Student: The target is the bacterial small ribosomal subunit protein bS16: MLKIKLARIGKKAQPQYHVVVIEDRTKSGTDHVEEIGYYNPLSKDKELRIDMKSYNSWLAKGARPTDTVRSLALRLSKVTK

The starting antibody Fv, numbered sequentially along each chain, is: VH: QVQLVQSGAEVKKPGSSVKVSCKASGGSISGSKISWVRQAPGQGLEWMGWIRPHSGSTNYAQKFQGRVIITADESSNTAYMELNSLKSEDTAVYYCAKDETYYDKDDPGNLAVVMAIWGQGTMVTVSS VL: DIVLTQTPLSLPVSLGDQASISCRSSQSLDGSYGPTSLHWYLQKPGQSPKLLIYKISNRFSGVPDRFSGSGSGTDFTLKISRVEAEDLGVYFCSQYSLFGPNTFGAGTKLELK

The predicted pose of the binder on its target:
């Protein structure tokens, strides 16, 4: 099952996130598939970037975004083209 | 373990094009970026661009914009770099490199993405 | 583009010496353009670059603990506590981000005196 979720990448006091595609069908634990975005909720500009071509391509392959990621993708669509 | 094997050395004339292949084994090229990096004789490393093989999304270094085309074919597990309008200054070893993701031991939720797996390199010589 | 400036460009050493290589970025790597990671590679003659340190201070698998990385902001350092013959070669720092252009420093050649 493919999922699209946030994965933490920042320091302990300053969390930042990758937007990652995860596949849980692998034998050896949790394997991420691809990093397609970045989110810094604490920045003054609430920095958010997603490779939307990749996001939509993974959705078309049945990847399921978490509610948080889906909201972030919608926010990005409203603010930028 | 993933390995990248590149096509063989090429000798080209100025004004022509070269297309270098990078075939993965032991794992899929899908799900990570494949970068192309070159190194002229006696010089440092120069990043040319990357592709996300799954979506075809690319990013090219400004210096190569308009001359480089990076493609991937998921079915053959192969990425390609084509460089057009070759000049003698394009004489270099061309590497492909695949991203891997690792976590920070001191913060297991923290991820790092890095060009960890490199091909053996392809020498391209441009001479008249 | 982020420019990485390595010093020194050549570092002559004797075996057993401590070595220190500096990498300075033209902009802070603390996230102004999205998350970036600073990495270190070693390239031995005739070989592809090999990952040594990722994300400033994490040793890649199989890298001896005599290698350590540190730094923040614009200033980063790679240290070798006791240089061995297998450590000779050219060291590159690199910055990598998901969306921006990636860059390398010019390299530091670690060589015998």
């Amino acid at each position: 099952m493919l999922k699209i979720k946030l994965a933490r990448i920042g320091k302990k006091a300053q969390p930042q996130y990758h937007v990652v595609v995860i596949e849980d069908r692998t034998k050896s634990g949790t394997d991420h598939v691809e990093e397609i975005g970045y989110y810094n909720p604490l920045s003054k500009d609430k920095e958010l970037r997603i490779d939307m071509k990749s996001y939509n391509s993974w959705l078309a392959k049945g990847a399921r975004p978490t509610d948080t990621v889906r909201s972030l993708a919608l926010r990005l669509s409203k603010v930028t083209k | 373990q993933v390995q990248l094997v590149q096509s063989g050395a090429e000798v080209k004339k100025p004004g022509s094009s070269v297309k270098v292949s990078c075939k993965a084994s032991g794992g899929s090229i899908s799900g990570s970026k494949i970068s192309w990096v070159r190194q002229a004789p006696g010089q440092g490393l120069e990043w040319m661009g990357w592709i996300r093989p799954h979506s075809g999304s690319t990013n090219y270094a400004q210096k190569f914009q308009g001359r480089v085309i990076i493609t991937a074919d998921e079915s053959s597990n192969t990425a390609y770099m084509e460089l057009n309008s070759l000049k003698s200054e394009d004489t270099a070893v061309y590497y492909c490199a695949k991203d891997e993701t690792y976590y920070d031991k001191d913060d297991p939720g923290n991820l790092a993405v890095v060009m960890a797996i490199w091909g053996q390199g392809t020498m391209v010589t441009v001479s008249s | 583009d982020i420019v990485l400036t390595q010093t020194p460009l050549s570092l002559p050493v004797s075996l057993g010496d401590q070595a220190s290589i500096s990498c300075r970025s033209s902009q802070s790597l603390d996230g102004s353009y999205g998350p970036t990671s600073l990495h270190w590679y070693l390239q031995k003659p005739g070989q592809s670059p090999k990952l040594l340190i990722y994300k400033i201070s994490n040793r890649f698998s199989g890298v001896p603990d005599r290698f350590s990385g540190s730094g923040s902001g614009t200033d980063f350092t790679l240290k070798i506590s006791r240089v061995e013959a297998e450590d000779l070669g050219v060291y590159f720092c690199s910055q990598y981000s998901l969306f921006g252009p990636n860059t390398f420093g010019a390299g530091t050649k670690l060589e015998l005196k």

Every structure and outcome here is a computational prediction, not a laboratory measurement.

Is predicted binding lower or higher after heavy-chain H54→R, S57→T, D107→S and L111→F?

Tutor: Much lower. Heavy-chain H54 hydrogen-bonds to target S57 and lies against W58 and K61, while heavy-chain S57 hydrogen-bonds to target D51. D107 and L111 only graze the target. The variant has no reliable placement, so no single mutation can be blamed.

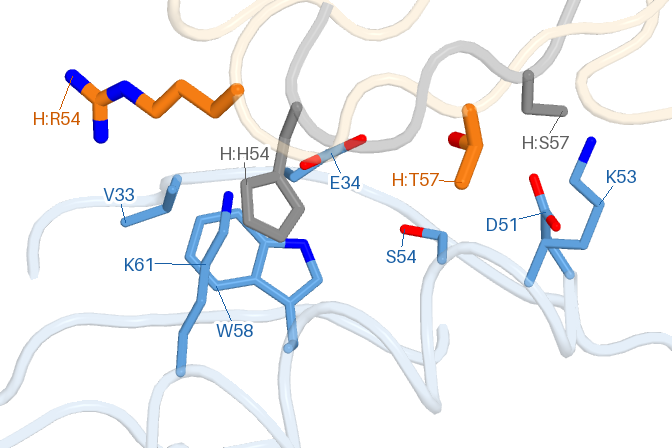
Heavy-chain H54→R and S57→T near target D51, K53, W58 and K61, with old side chains gray, new ones orange and target residues blue. The close-ups each come from a single predicted structure, whose polar contacts are dashed; the text goes by what most predictions agree on, which may be fewer bonds.

Student: Is heavy-chain S30→K with G31→Y a predicted upgrade over the incumbent, still the starting design?

Tutor: Yes, it's an upgrade, and becomes the incumbent. These CDR-H1 positions previously offered little contact. Now K30 rests on target W58, and Y31 fits against target H32 and W58 while hydrogen-bonding to E23. Tyrosine plausibly suits this mixed aromatic and acidic patch. Heavy-chain E74 also gains a salt bridge to target K61.

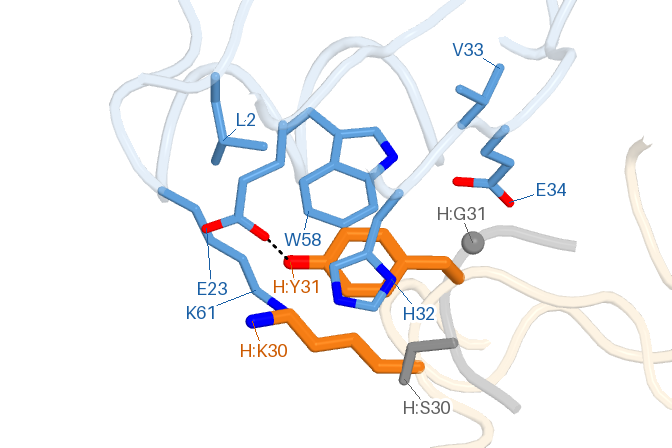
Heavy-chain G31→Y and S30→K beside target E23, H32 and W58.

Student: Is the variant with light-chain S37→Y and N102→D expected to be a poorer binder than the incumbent?

Tutor: Yes, far poorer. Neither original residue makes steady contact with the target, and the variant cannot be docked with confidence. The contacts leave this unexplained.

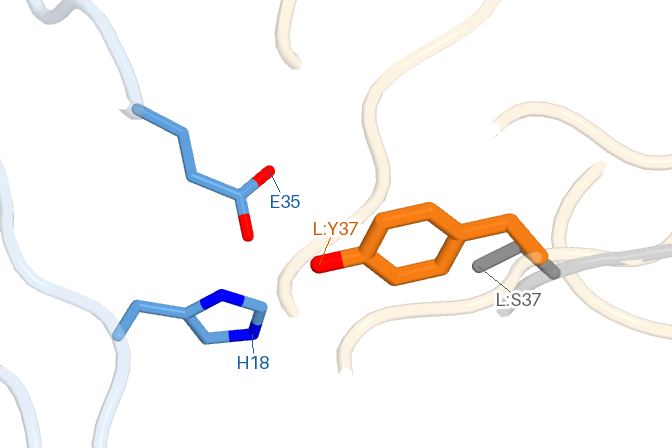
Light-chain S37→Y, overlaid on the earlier pose, with target H18 and E35.

Student: Does modelled binding fall or rise after heavy-chain Y31→K with light-chain Y33→F and Y96→G?

Tutor: It falls sharply. Heavy-chain K31 trades the tyrosine's contacts for a salt bridge to target D31, but sits near the like-charged R25. Light-chain F33 gains contact with target E47 and R49, while G96 loses a faint touch on E35. Losing the ring at heavy-chain 31 may matter, though it isn't isolated.

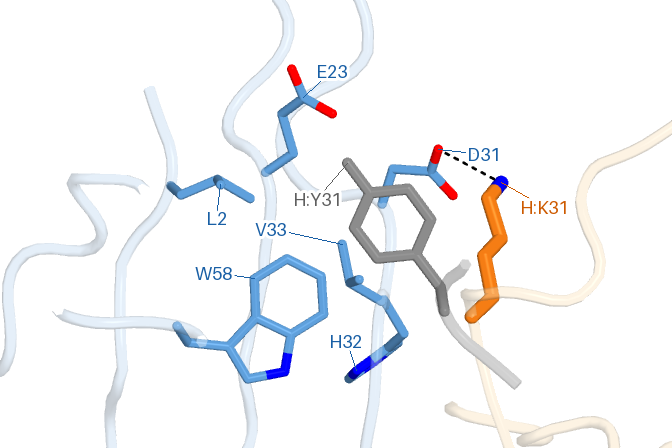
Heavy-chain Y31→K among target E23, D31, H32 and W58.

Student: Would heavy-chain K30→S with L111→V be a predicted upgrade?

Tutor: No, it's a downgrade. S30 gives up contact with target W58, and in CDR-H3 the shorter V111 meets target I9 instead of H18. Heavy-chain Y31 also loses its hydrogen bond to target E23, so its neighbor may help position it.

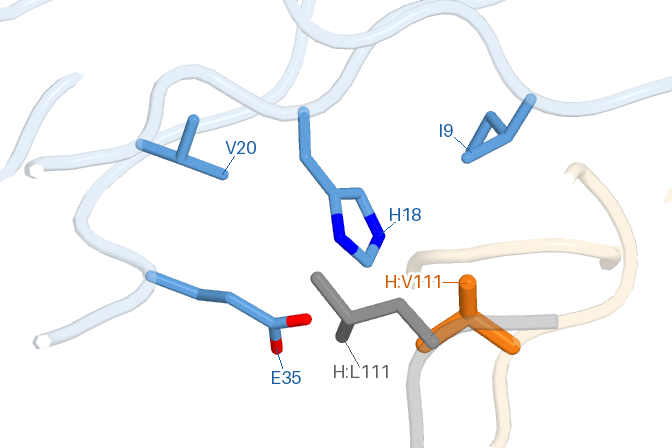
Heavy-chain L111→V near target I9, H18 and V20.

Student: Do heavy-chain S57→A and L111→Y with light-chain S32→H and Y33→V make a poorer predicted binder?

Tutor: Yes, much poorer, with no dependable pose. Alanine lacks the hydroxyl that heavy-chain S57 offers target D51, and tyrosine may be too bulky where L111 meets target H18. The original light-chain residues only skim the surface around target E47.

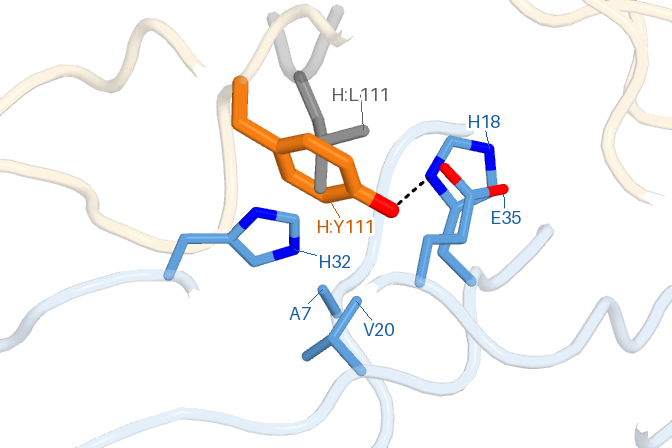
Heavy-chain L111→Y near target H18, V20 and E35.

Student: Is computed binding lower or higher after heavy-chain Y31→G and Y103→F with light-chain P35→G?

Tutor: Lower. Heavy-chain G31 abandons target E23, H32 and W58, and F103 loses the tyrosine's contact with target I22 and V33. Light-chain G35 scarcely reaches target H18 and Y38, where proline sat snugly. Each mutation removes packing, which probably adds up.

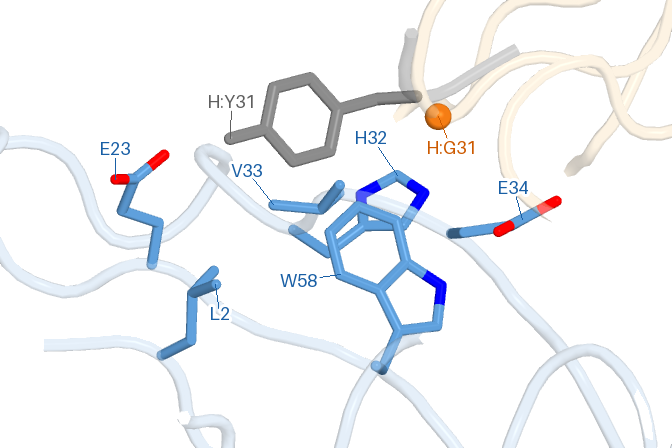
Heavy-chain Y31→G beside target E23, H32 and W58.

Student: Is heavy-chain L111→H with light-chain F99→Y an upgrade in the predictions?

Tutor: No, it's a steep downgrade, with no trustworthy pose. Light-chain F99, in CDR-L3, nestles against target G37, R49, I50 and D51, where an added hydroxyl might not fit. Heavy-chain H111 also replaces the leucine beside target H18 with a polar ring. Either could be responsible.

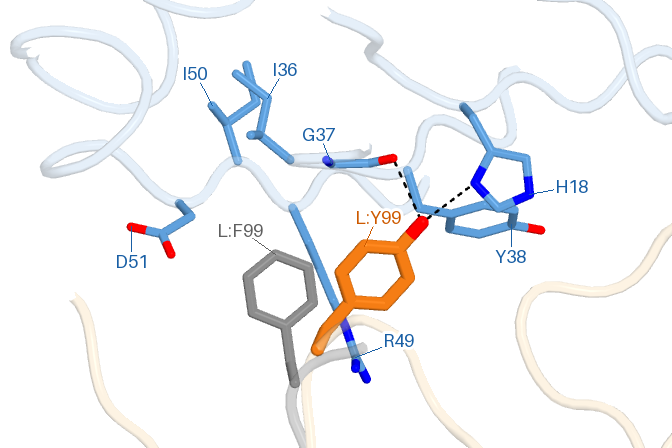
Light-chain F99→Y beside target G37, R49, I50 and D51.

Student: Is the variant with heavy-chain K30→W and G56→D plus light-chain P35→E predicted to bind more poorly?

Tutor: Yes, far more poorly. Heavy-chain W30 loses contact with target W58, although D56 gains a backbone hydrogen bond to target K53. Light-chain E35 hydrogen-bonds to target Y38 but no longer presses on H18. Heavy-chain Y31 and E74 also lose their bonds to target E23 and K61, and the new bonds apparently don't compensate.

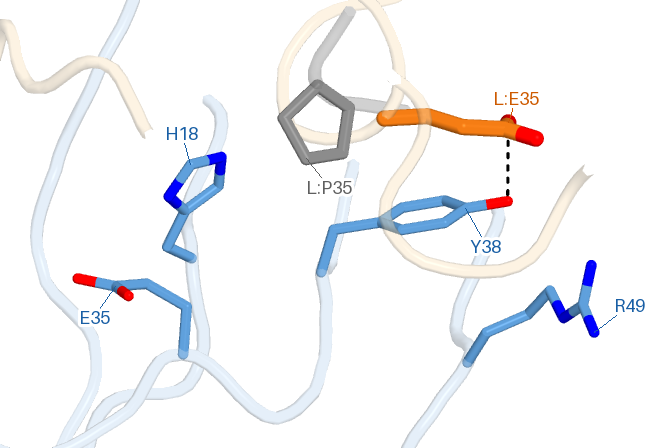
Light-chain P35→E near target H18, E35 and Y38.

Student: Is expected binding lower or higher after heavy-chain V113→T with light-chain Y33→P and S37→Y?

Tutor: Higher, making this the incumbent. Heavy-chain V113 merely lay against target E35, whereas the similarly shaped threonine hydrogen-bonds to it. Light-chain Y37 reaches where serine couldn't, bonding to target H18 and E35. P33, like its predecessor, only brushes target Y38 and E47. Giving the E35 carboxylate hydroxyl partners is the likely benefit, and the earlier setback with S37→Y evidently depended on context.

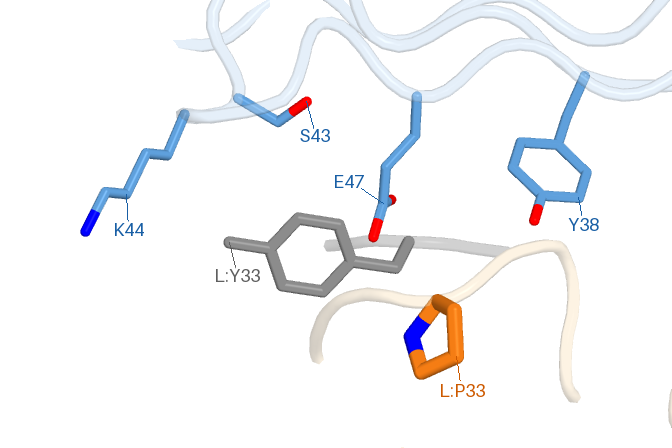
Light-chain Y33→P near target Y38 and E47.

Student: Are heavy-chain P108→N, G109→R and T113→I with light-chain F99→R a modelled upgrade?

Tutor: No, a large downgrade, and the pose shifts. Heavy-chain I113 cannot hydrogen-bond to target E35, while N108 and R109 find little to hold. Light-chain R99 forms a salt bridge with target E47 but leaves phenylalanine's broad seat around target G37 and I50, probably a poor exchange.

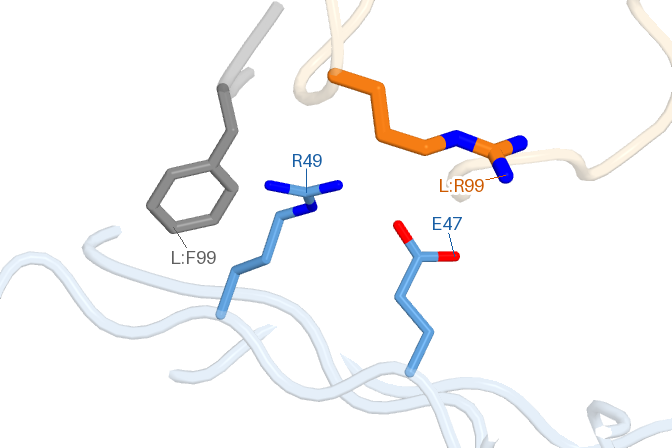
Light-chain F99→R with target E47 and R49, the old binder overlaid on the new pose.

Student: Should we expect a poorer binder from heavy-chain Y31→K, T101→L and L111→V?

Tutor: Yes, the prediction is poorer. K31 forms a salt bridge with target E23 but surrenders contact with L2, H32 and W58. L101 moves from target V33 to H32 and E34. V111 hardly reaches target E35, where leucine touched I9, H18 and E35. Charge pairing seems not to repay the lost packing.

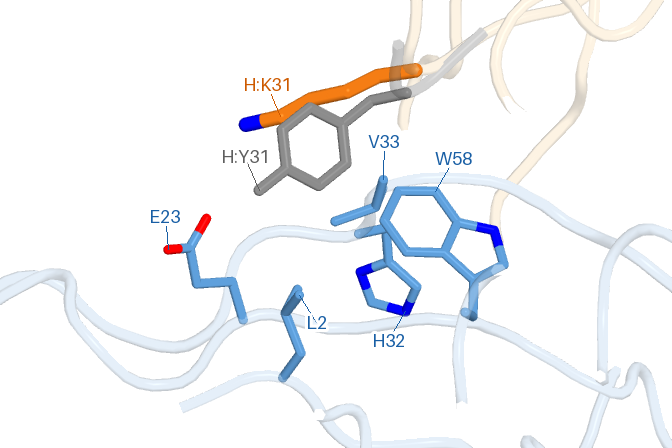
Heavy-chain Y31→K near target L2, E23, H32 and W58.

Student: Is predicted binding lower or higher after heavy-chain Y31→R and L111→V with light-chain N102→S?

Tutor: Lower. Heavy-chain R31 pairs with target E23 and keeps W58, but loses L2 and H32, while V111 loses target I9. Light-chain 102 makes no steady contact either way. This fits a preference for tyrosine at heavy-chain 31, though the valine clouds the comparison.

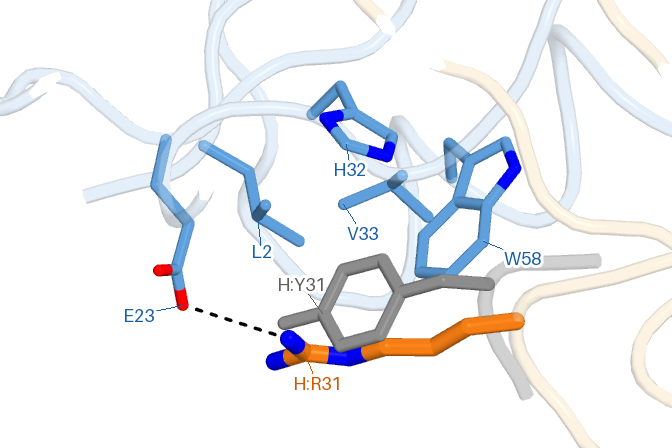
Heavy-chain Y31→R near target E23, H32 and W58.

Student: Does heavy-chain D104→L with P108→S count as a computed upgrade?

Tutor: No, it's a downgrade. D104 has no steady target contact, P108 only grazes target R8 and I9, and neither replacement engages. Elsewhere, heavy-chain S57 loses its bond to target D51, and Y103 leaves target I22. The effect may be indirect, through the shape of CDR-H3.

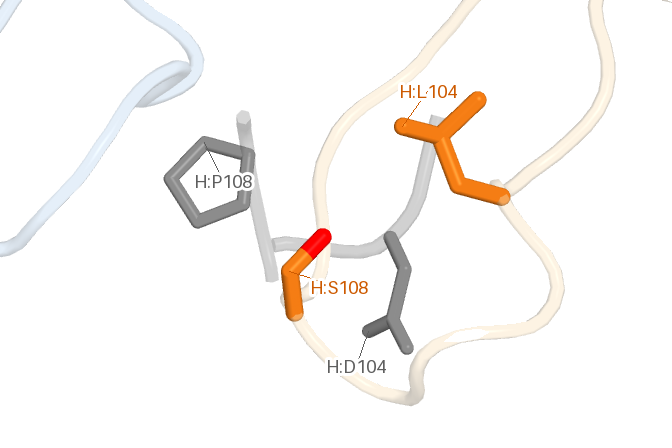
Heavy-chain P108→S and D104→L, with the old binder overlaid on the new pose and no target residue near enough to draw.

Student: Is the variant with heavy-chain T113→L and light-chain S32→T and Y37→F a poorer binder in the model?

Tutor: Yes, poorer. Heavy-chain L113 touches target E35 without hydrogen-bonding, and light-chain F37 loses the bonds to target H18 and E35. Light-chain T32 also drops serine's bond to target E47. This supports the idea that target E35 wants hydroxyl partners.

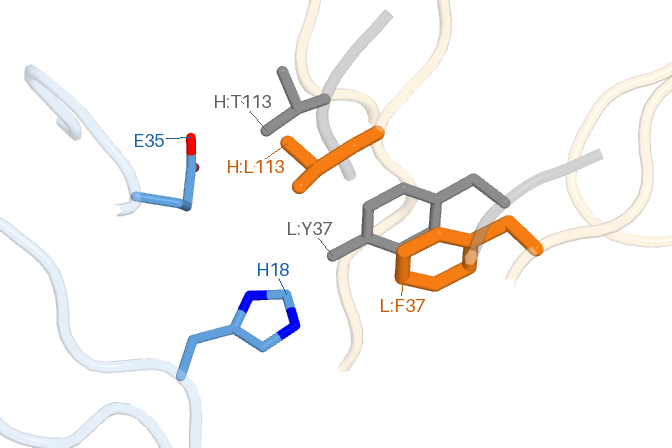
Light-chain Y37→F and heavy-chain T113→L beside target H18 and E35.

Student: Is modelled binding lower or higher after heavy-chain W50→Y, H54→Q and L111→I with light-chain N102→D?

Tutor: Higher, so this becomes the incumbent. Heavy-chain Q54 preserves histidine's hydrogen bonds to target S57 and W58 and lies against both, as suits a flexible amide. I111 keeps target I9 and E35 but releases H18. Heavy-chain Y50 and light-chain D102 make no steady contact. Light-chain P35 and L98 gain contact with target E35 and I36 respectively, suggesting a closer fit that no one mutation can claim.

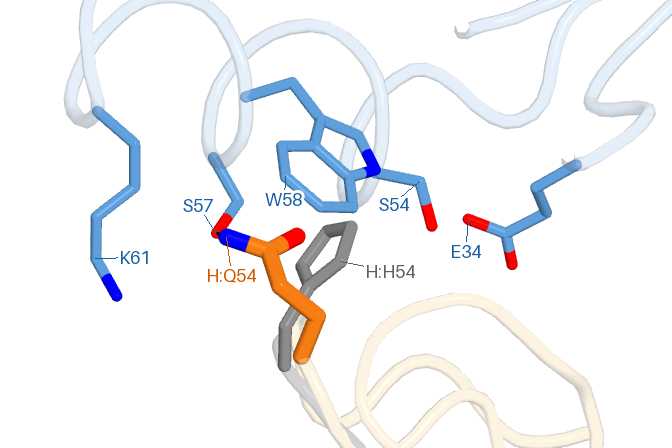
Heavy-chain H54→Q beside target S54, S57 and W58.

Student: Is heavy-chain R52→E with light-chain L98→N a predicted upgrade?

Tutor: No, a severe downgrade, without a credible pose. Heavy-chain R52 forms salt bridges with target E34 and D51 and bonds to the E35 backbone, so glutamate would probably be repelled. Light-chain N98 also replaces a nonpolar side chain lying across target E35, I36 and G37.

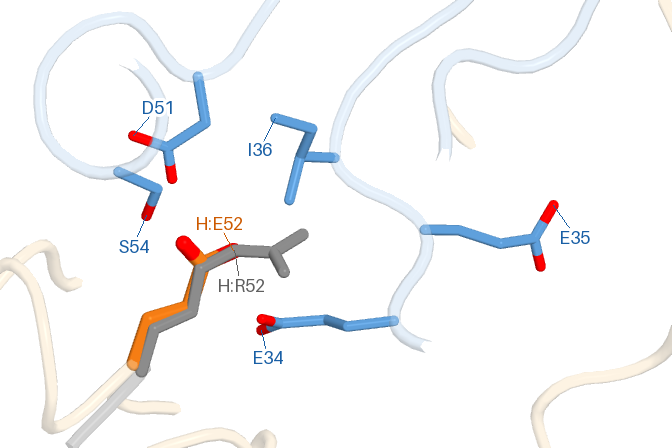
Heavy-chain R52→E, overlaid on the earlier pose, with target E34, E35 and D51.

Student: Which design is best overall?

Tutor: The one carrying heavy-chain S30→K, G31→Y, W50→Y, H54→Q, L111→I and V113→T, with light-chain Y33→P, S37→Y and N102→D. Its interface is confidently modelled, and its predicted binding is far better than at the start.

Its sequence is: VH: QVQLVQSGAEVKKPGSSVKVSCKASGGSIKYSKISWVRQAPGQGLEWMGYIRPQSGSTNYAQKFQGRVIITADESSNTAYMELNSLKSEDTAVYYCAKDETYYDKDDPGNIATVMAIWGQGTMVTVSS VL: DIVLTQTPLSLPVSLGDQASISCRSSQSLDGSPGPTYLHWYLQKPGQSPKLLIYKISNRFSGVPDRFSGSGSGTDFTLKISRVEAEDLGVYFCSQYSLFGPDTFGAGTKLELK

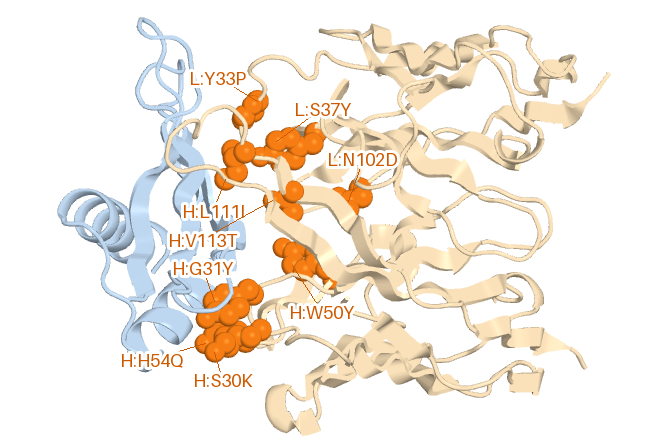
The final complex, with the target pale blue, the binder pale orange and side chains that differ from the start as orange spheres.

Student: What does this target want from a binder?

Tutor: The predictions favor matching its acidic strand with positive charge and hydroxyls: heavy-chain R52 for target E34 and nearby D51, and heavy-chain T113 and light-chain Y37 for target E35. Heavy-chain S55, S57 and Q54 supply polar partners for target S54, D51 and the S57–W58 stretch of helix, respectively.

Around these bonds, they favor close packing: tyrosine at heavy-chain 31 against target E23, H32 and W58, tyrosine at heavy-chain 103 against target I22 and V33, and isoleucine or leucine at heavy-chain 111 near target I9. Light-chain P35, L98 and F99 cover the surface around target G37 and Y38.

They disfavor reversing heavy-chain R52's charge, removing the hydroxyls around target E35, putting rings or valine at heavy-chain 111, and trading aromatic packing at heavy-chain 31 or light-chain 99 for a salt bridge. Since the mutations came in groups, each of these preferences remains an inference.